The surface covered by this nanobody lay on a hotdog fold thioesterase from Nocardioides, across several β-strands and their adjoining loops, where hydrophobic side chains sat among polar and charged ones. All structures and binding effects described here were computed, and none has been tested by experiment.

Target sequence: MTSQSSAPVDNYAKHLGVSIVQHGGGHAESFVTVTSDHLNPHGTTHGAFLFSVSGIALAAAANNETHSGVISHVAIDYLRPVREGDELRAEAKVDVRLPKEDIYVVKVCRGDEVVARATGRGNRRERA

Starting nanobody: EVQLVESGGGLVQAGGSLRLSCVASGIISRKQIMAWYRQPPGNERDWVATIRNTRTYYADSVKGRFTVSRDNAKNTLYLQMNSLEPEDTATYYCWDAKNKIWGQGTLVTVSS

The two are predicted to dock like this:
Amino acid sequence: MTSQSSAPVDNYAKHLGVSIVQHGGGHAESFVTVTSDHLNPHGTTHGAFLFSVSGIALAAAANNETHSGVISHVAIDYLRPVREGDELRAEAKVDVRLPKEDIYVVKVCRGDEVVARATGRGNRRERA
Amino acid sequence: EVQLVESGGGLVQAGGSLRLSCVASGIISRKQIMAWYRQPPGNERDWVATIRNTRTYYADSVKGRFTVSRDNAKNTLYLQMNSLEPEDTATYYCWDAKNKIWGQGTLVTVSS
């Protein structure tokens, strides 16, 4: 495949078992099924893992063939418990474009239920 | 190792239909994330649709006209394209998100 490939390998996503589908235009999805490796000591899904799933989607949304975005701020709300076996989809979309940065919204869903929601800020830079 | 081969492209009049196939040489899990993209002449590759298990997701520009499906027994992903418009003219690619593999593409040309 030529220089038109969607994105370079996200080794952290690979390590976590997270699949990425880039949409372009400041939009991306990440998908994962929760395993025992993603759990906190109490047997529910670790908040840090849900943050990571959101952050992977954010990074994919902010970085494409024409520009890059370095995420400088993320705020996340954990809305529902998430458990082993849950199939999660995180969708990141640019919400506000500013002169040098973009603001993103992420929803993490289990089916149609929103289990976490995040906002992110990325500094935009054109690629050479 | 998995390889993807798209077929079913061709020339069709506006309002027509085509069904694209993407055959995988290798084991494809029903839970695996598969997607269709398209690249209009002289433009960037655009996302069209995603399938995971039985759930499907579509770009706004194709909702209601395109349907993605799969036949796990044949290791084949399909894209049914109805009510085609000239703006749908593109090379269509399938994508395996787990293996990060693209197919070679199949050209769809929609004439007005």

Residues were numbered sequentially along each chain, not by an antibody convention. Each trial mutated the incumbent, the best design up to that point, and was compared with it.

Trial 1 introduced K31R+T50S+A97W. In the binder, K31 of CDR1 grazed target E87, T50 of CDR2 hydrogen-bonded to target E29 and rested on F31, and A97 of CDR3 lay lightly against target S19, I20 and V21. Modelling suggested much poorer binding, and no reliable complex emerged. Tryptophan may have been too large so near the target strand, but the three effects could not be separated.

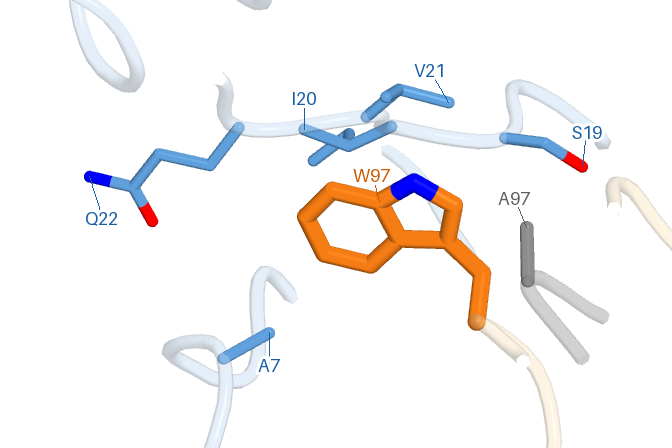
A97W beside target S19, I20 and V21, with the old side chain in gray, the new one in orange and target residues in blue. Throughout, dashed lines are the polar contacts of just the one model drawn; only those that persist from model to model count as bonds in the text.

Trial 2 made T50N alone, replacing the threonine that touched target E29 and F31. The variant's predicted engagement faded sharply. The binder adopted a different pose, in which N50 met F31 but made no bond to E29. In these surroundings, the longer amide apparently could not stand in for threonine.

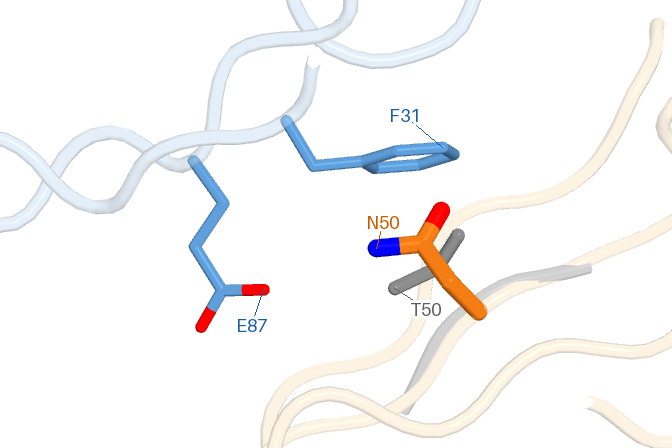
T50N near target F31 and E87, with the old binder laid onto the new pose.

Trial 3 tested R55M in CDR2, where the arginine lay against target G111 and formed a salt bridge with D112. With methionine there, affinity was expected to fall steeply, and the binder's placement became uncertain. Methionine offers a long chain but no charge, so losing the salt bridge was a plausible cause.

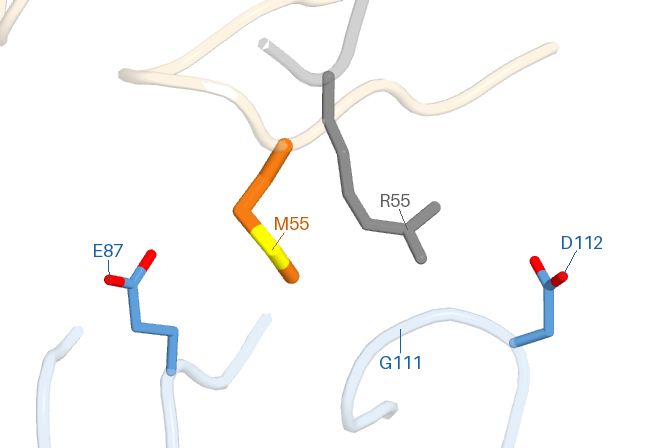
R55M near target E87, G111 and D112.

Trial 4 made A35S at a CDR1 alanine that just reached target V21. The mutation was predicted to be highly detrimental and gave no dependable pose. A hydroxyl beside a hydrophobic valine may have shed water without finding a hydrogen-bond partner, although so light a contact hardly explained so large a loss.

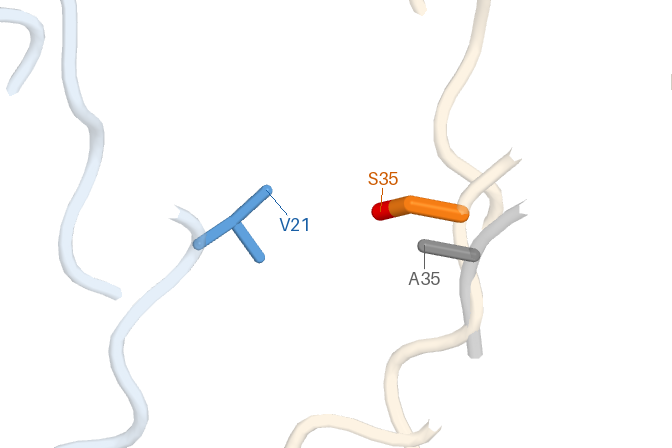
A35S beside target V21.

Trial 5 combined T50A+A97G+K100N. T50 contacted target E29 and F31, A97 skimmed the strand around target I20, and K100 of CDR3 brushed target V9. Here predicted binding dropped greatly, with no convincing complex. Alanine could not hydrogen-bond to E29 and glycine may have loosened CDR3, but neither was tested separately.

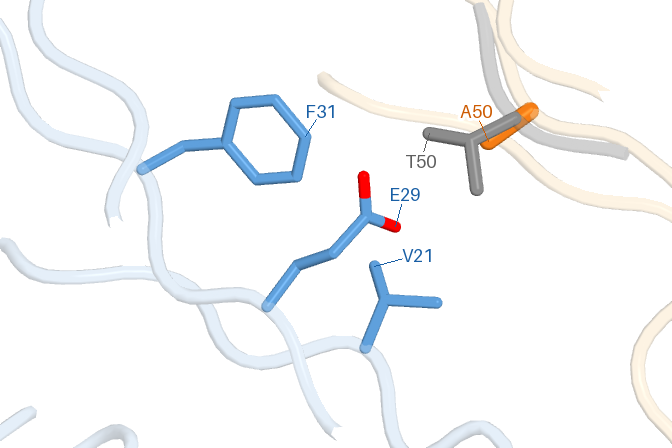
T50A near target V21, E29 and F31, with the variant laid onto the earlier design's pose.

Trial 6 introduced I33V+T50N+R52W. I33 of CDR1 and T50 both rested on target F31, and T50 also bonded to E29. R52 of CDR2 lay against target F31 and E87 and hydrogen-bonded to T33 and the backbones of V32 and L88. Modelling suggested better binding, and the variant became the incumbent. W52 spread across target F31, E87, L88 and R89, V33 touched V21 and F31, and N50 met V21 while bonding to E29. The broad indole ring may have repaid the lost hydrogen bonds with extra packing. Since T50N alone had fared badly, its effect evidently depended on the accompanying mutations.

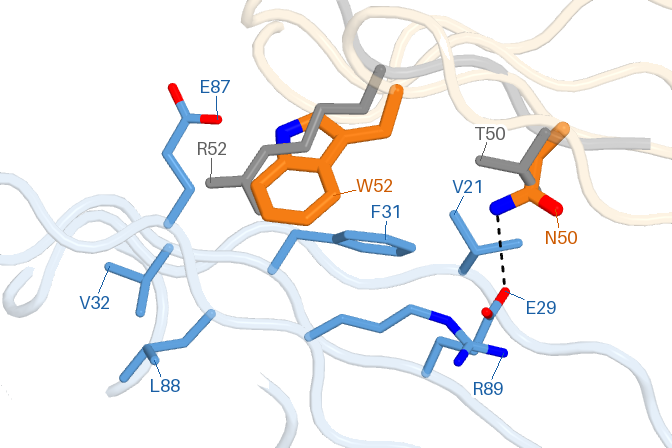
R52W and T50N among target V21, E29, F31, E87, L88 and R89.

Trial 7 tested N50Q+R55V+W95Y. N50 touched target V21 and E29, R55 paired with target D112, and W95 of CDR3 grazed target I20. The variant's computed engagement weakened. Q50 hydrogen-bonded to target H23 and E29 but left V21, Y95 still only grazed I20, and V55 had no lasting partner. As with R55M, the missing salt bridge offered a likely explanation.

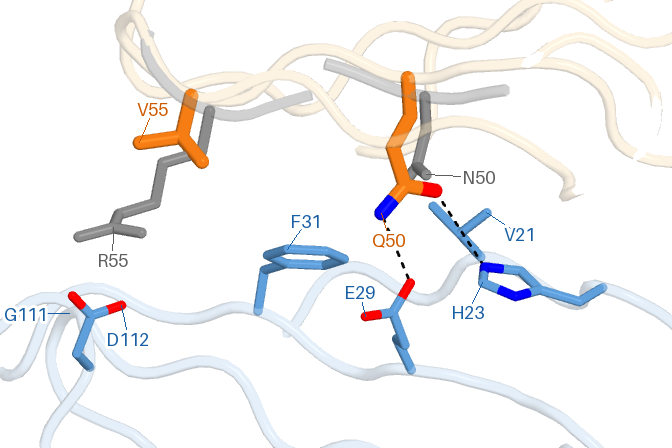
N50Q and R55V with target V21, H23, E29, G111 and D112.

Trial 8 made K100Q, at a lysine that now packed against target V9. With glutamine, affinity was expected to rise, and the mutation was carried forward. Q100 contacted target V9 and D10 and hydrogen-bonded to the D10 backbone. Nearby, binder W95 bonded to the backbone of target I20, while A97 settled against S19 and made a main-chain hydrogen bond with I20. The neutral amide seemed to help seat CDR3 along the target strand.

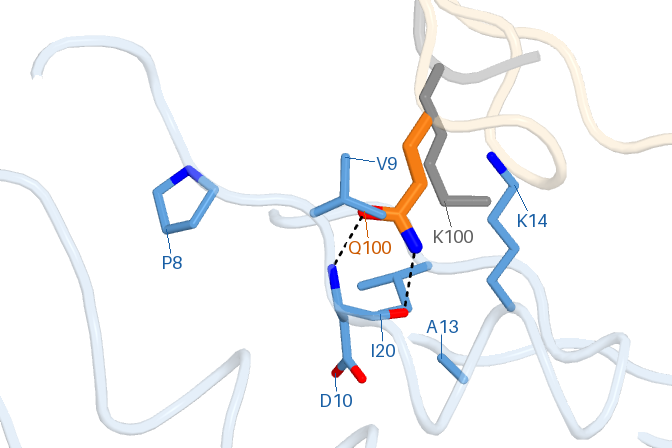
K100Q near target V9, D10 and I20.

Trial 9 combined V33I+Y57V+A97S. V33 touched target S19 and F31, Y57 of CDR2 leaned on target R89, and A97 met target S19 and the I20 backbone. The combination was predicted to be strongly detrimental. I33 added contact with target V21 and S97 still bonded to I20, but V57 lost touch with the target. Binder K98 gave up its backbone bond to target S19, and binder R55 approached the similarly charged target R89. These modest shifts did not clearly account for the size of the loss.

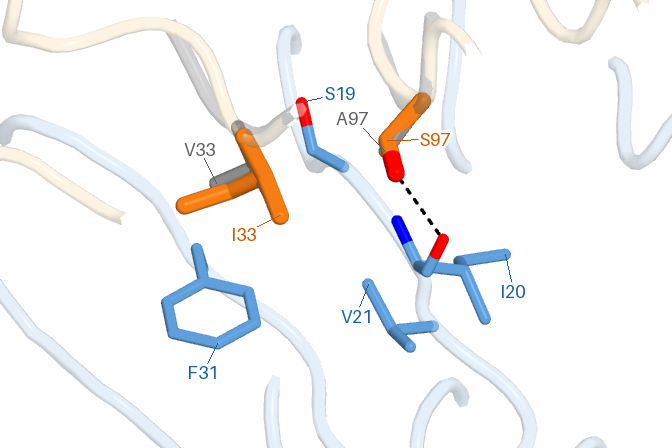
V33I and A97S against target S19, I20, V21 and F31.

Trial 10 introduced N50F+K98F+Q100I. N50 rested on target V21, K98 made a backbone hydrogen bond with target S19, and Q100 engaged target V9 and D10. Here computed binding fell drastically, and no pose could be trusted. All three positions had become hydrophobic, removing side-chain hydrogen bonding and perhaps crowding the interface with two rings.

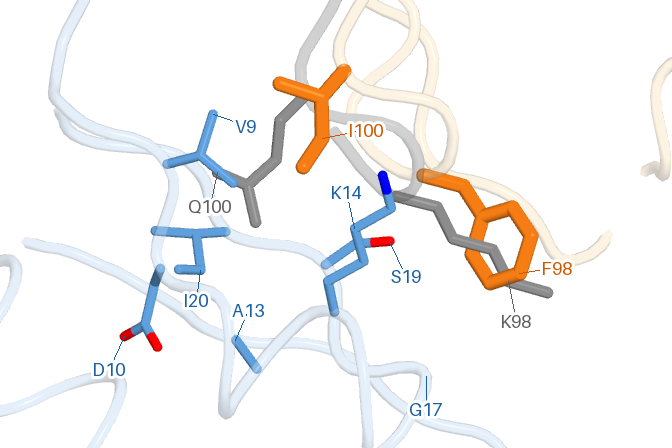
Q100I and K98F near target V9, D10, G17 and S19.

Trial 11 tested R55S+W95Y+A97M. R55 now only skimmed target G111 and D112, W95 bonded to the backbone of target I20, and A97 lay against target S19 and I20. Modelling suggested far poorer binding, without a credible complex. Methionine may have pushed CDR3 off the strand, although the removal of R55 could also have contributed.

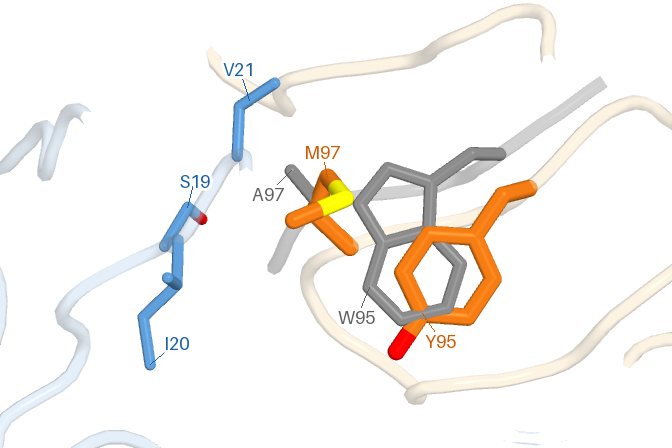
A97M and W95Y beside target S19, I20 and V21.

Trial 12 made W95M alone, replacing the tryptophan bonded to the backbone of target I20. The variant's predicted engagement remained about steady, and the incumbent was retained. M95 merely brushed I20, and CDR3 lost contacts with target S19 and V9, but binder Q100 picked up a bond to the I20 backbone and Y57 reached target F31. The tryptophan's hydrogen bond thus appeared replaceable.

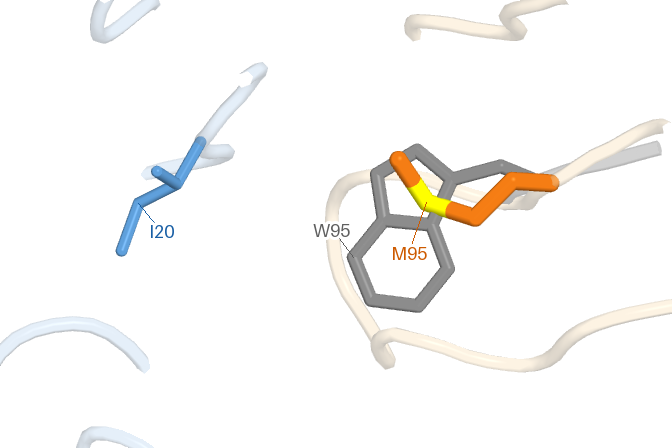
W95M beside target I20.

Trial 13 combined W52R+N53K+Q100L. W52 covered target F31 and E87 through R89, N53 of CDR2 hydrogen-bonded to target E87, and Q100 engaged target V9 and D10. With these mutations, affinity was expected to fall. R52 regained its bonds to target T33 and L88 but did not reach R89, K53 formed a salt bridge with E87, and L100 kept only V9. The new polar interactions apparently did not make up for the lost aromatic packing and CDR3 hydrogen bonds.

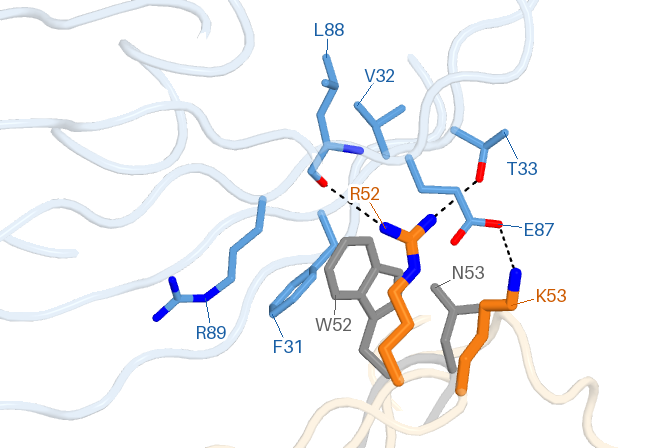
W52R and N53K near target F31, T33, E87, L88 and R89.

Trial 14 introduced V33H+N50K+W95I. V33 touched target S19 and F31, N50 touched target V21, and W95 bonded to target I20. The set was predicted to be severely detrimental, leaving the binding mode unresolved. Histidine and lysine may have been too large and polar for the hydrophobic patch of V21 and F31, despite the acidic E29 nearby.

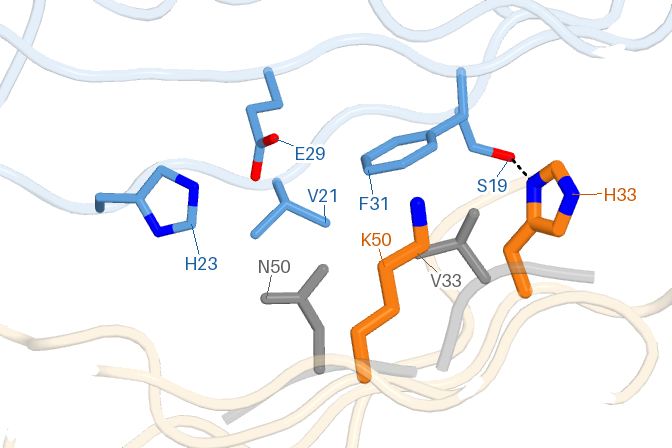
N50K and V33H near target S19, V21, H23, E29 and F31.

Trial 15 tested Y57A+W95M+N99S. Y57 leaned on target R89, W95 bonded to target I20, and N99 of CDR3 grazed target K14. Here predicted binding rose, and all three mutations entered the incumbent. The new residues did little directly: A57 brushed target E29, M95 brushed I20, and S99 had no steady partner. Binder N50 gained a bond to target H23, R55 packed against target R89 despite their like charges, and Q100 left V9 and D10. W95M alone had been neutral, which pointed to the other mutations or the combination, but the contacts gave no clear cause.

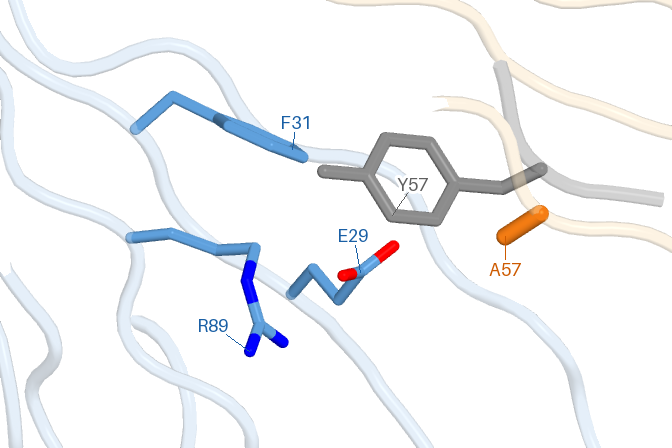
Y57A near target E29, F31 and R89.

Trial 16 combined V33Y+W52M+A97Y. V33 contacted target S19 and F31, W52 covered target F31 and E87 through R89, and A97 shared a main-chain bond with target I20. Modelling suggested much weaker binding, in a different pose. Y33 and M52 both lay on F31 and E87, while Y97 met V21 and F31 without the bond to I20. Two large rings in place of small side chains may have displaced the binder.

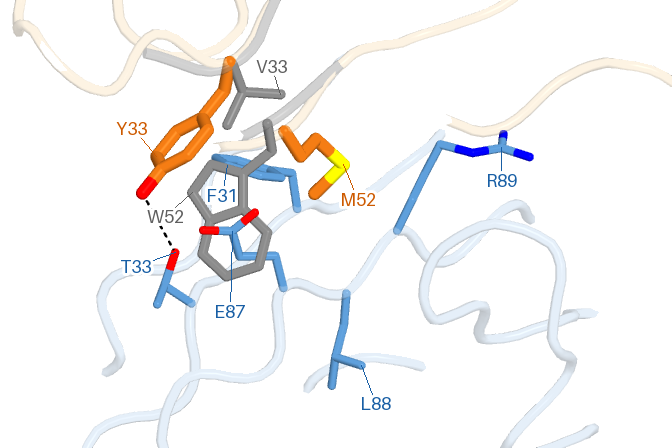
W52M and V33Y near target F31, E87, L88 and R89, with the old binder laid onto the new pose.

Trial 17 introduced N50T+R55S+K98T. N50 touched target V21 and bonded to H23 and E29, R55 lay against target R89 and formed a salt bridge with D112, and K98 met target G17 and S19. The variant's computed engagement declined, and the pose shifted. T50 only packed against target F31, S55 made no stable contact, and T98 hydrogen-bonded to S19. Losing the polar links to H23, E29 and D112 probably outweighed what remained.

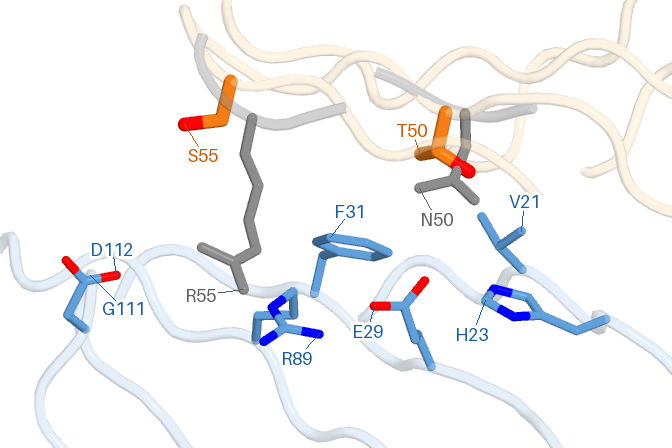
N50T and R55S with target V21, H23, E29, F31, R89 and D112.

The best design overall came from trial 15 and carried I33V+T50N+R52W+Y57A+W95M+N99S+K100Q. It was predicted to bind far better than the starting nanobody, with a confidently modelled interface.

Final nanobody: EVQLVESGGGLVQAGGSLRLSCVASGIISRKQVMAWYRQPPGNERDWVANIWNTRTAYADSVKGRFTVSRDNAKNTLYLQMNSLEPEDTATYYCMDAKSQIWGQGTLVTVSS

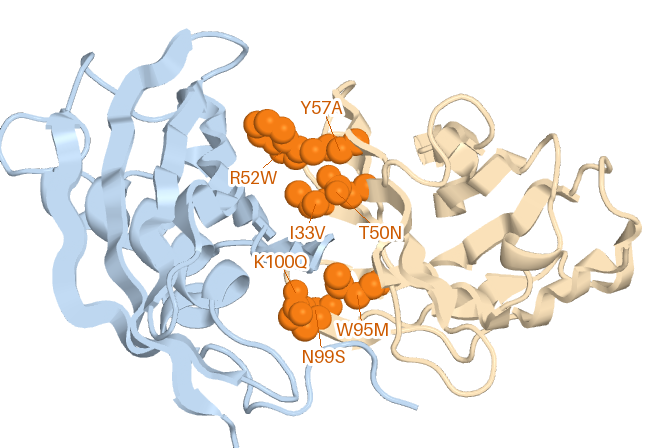
The final complex, with the target in pale blue, the binder in pale orange and the side chains that differ from the start as orange spheres.

For this target, the predictions favored compact hydrophobic residues against V21 and F31, supplied by binder V33 and A35, and a broad aromatic, W52, over target F31 and E87 through R89. Polar partners surrounded this center. Binder N50, in company with V33 and W52, bonded to target H23 and E29, N53 bonded to target E87, and R55 paired with target D112. In CDR3, the models favored a small A97 making a main-chain bond with target I20, K98 beside target G17 and S19, and glutamine at position 100 to bond to target backbone. Framework Y37, R45 and W47 completed the interface at target Q22, T2 and S3, and H23, respectively.

Large aromatics appeared dispensable at binder positions 57 and 95. The predictions disfavored removing the charge at 55, placing serine at 35, and putting bulky residues at 33, 50 or 97, although the evidence on bulk came only from combined mutations.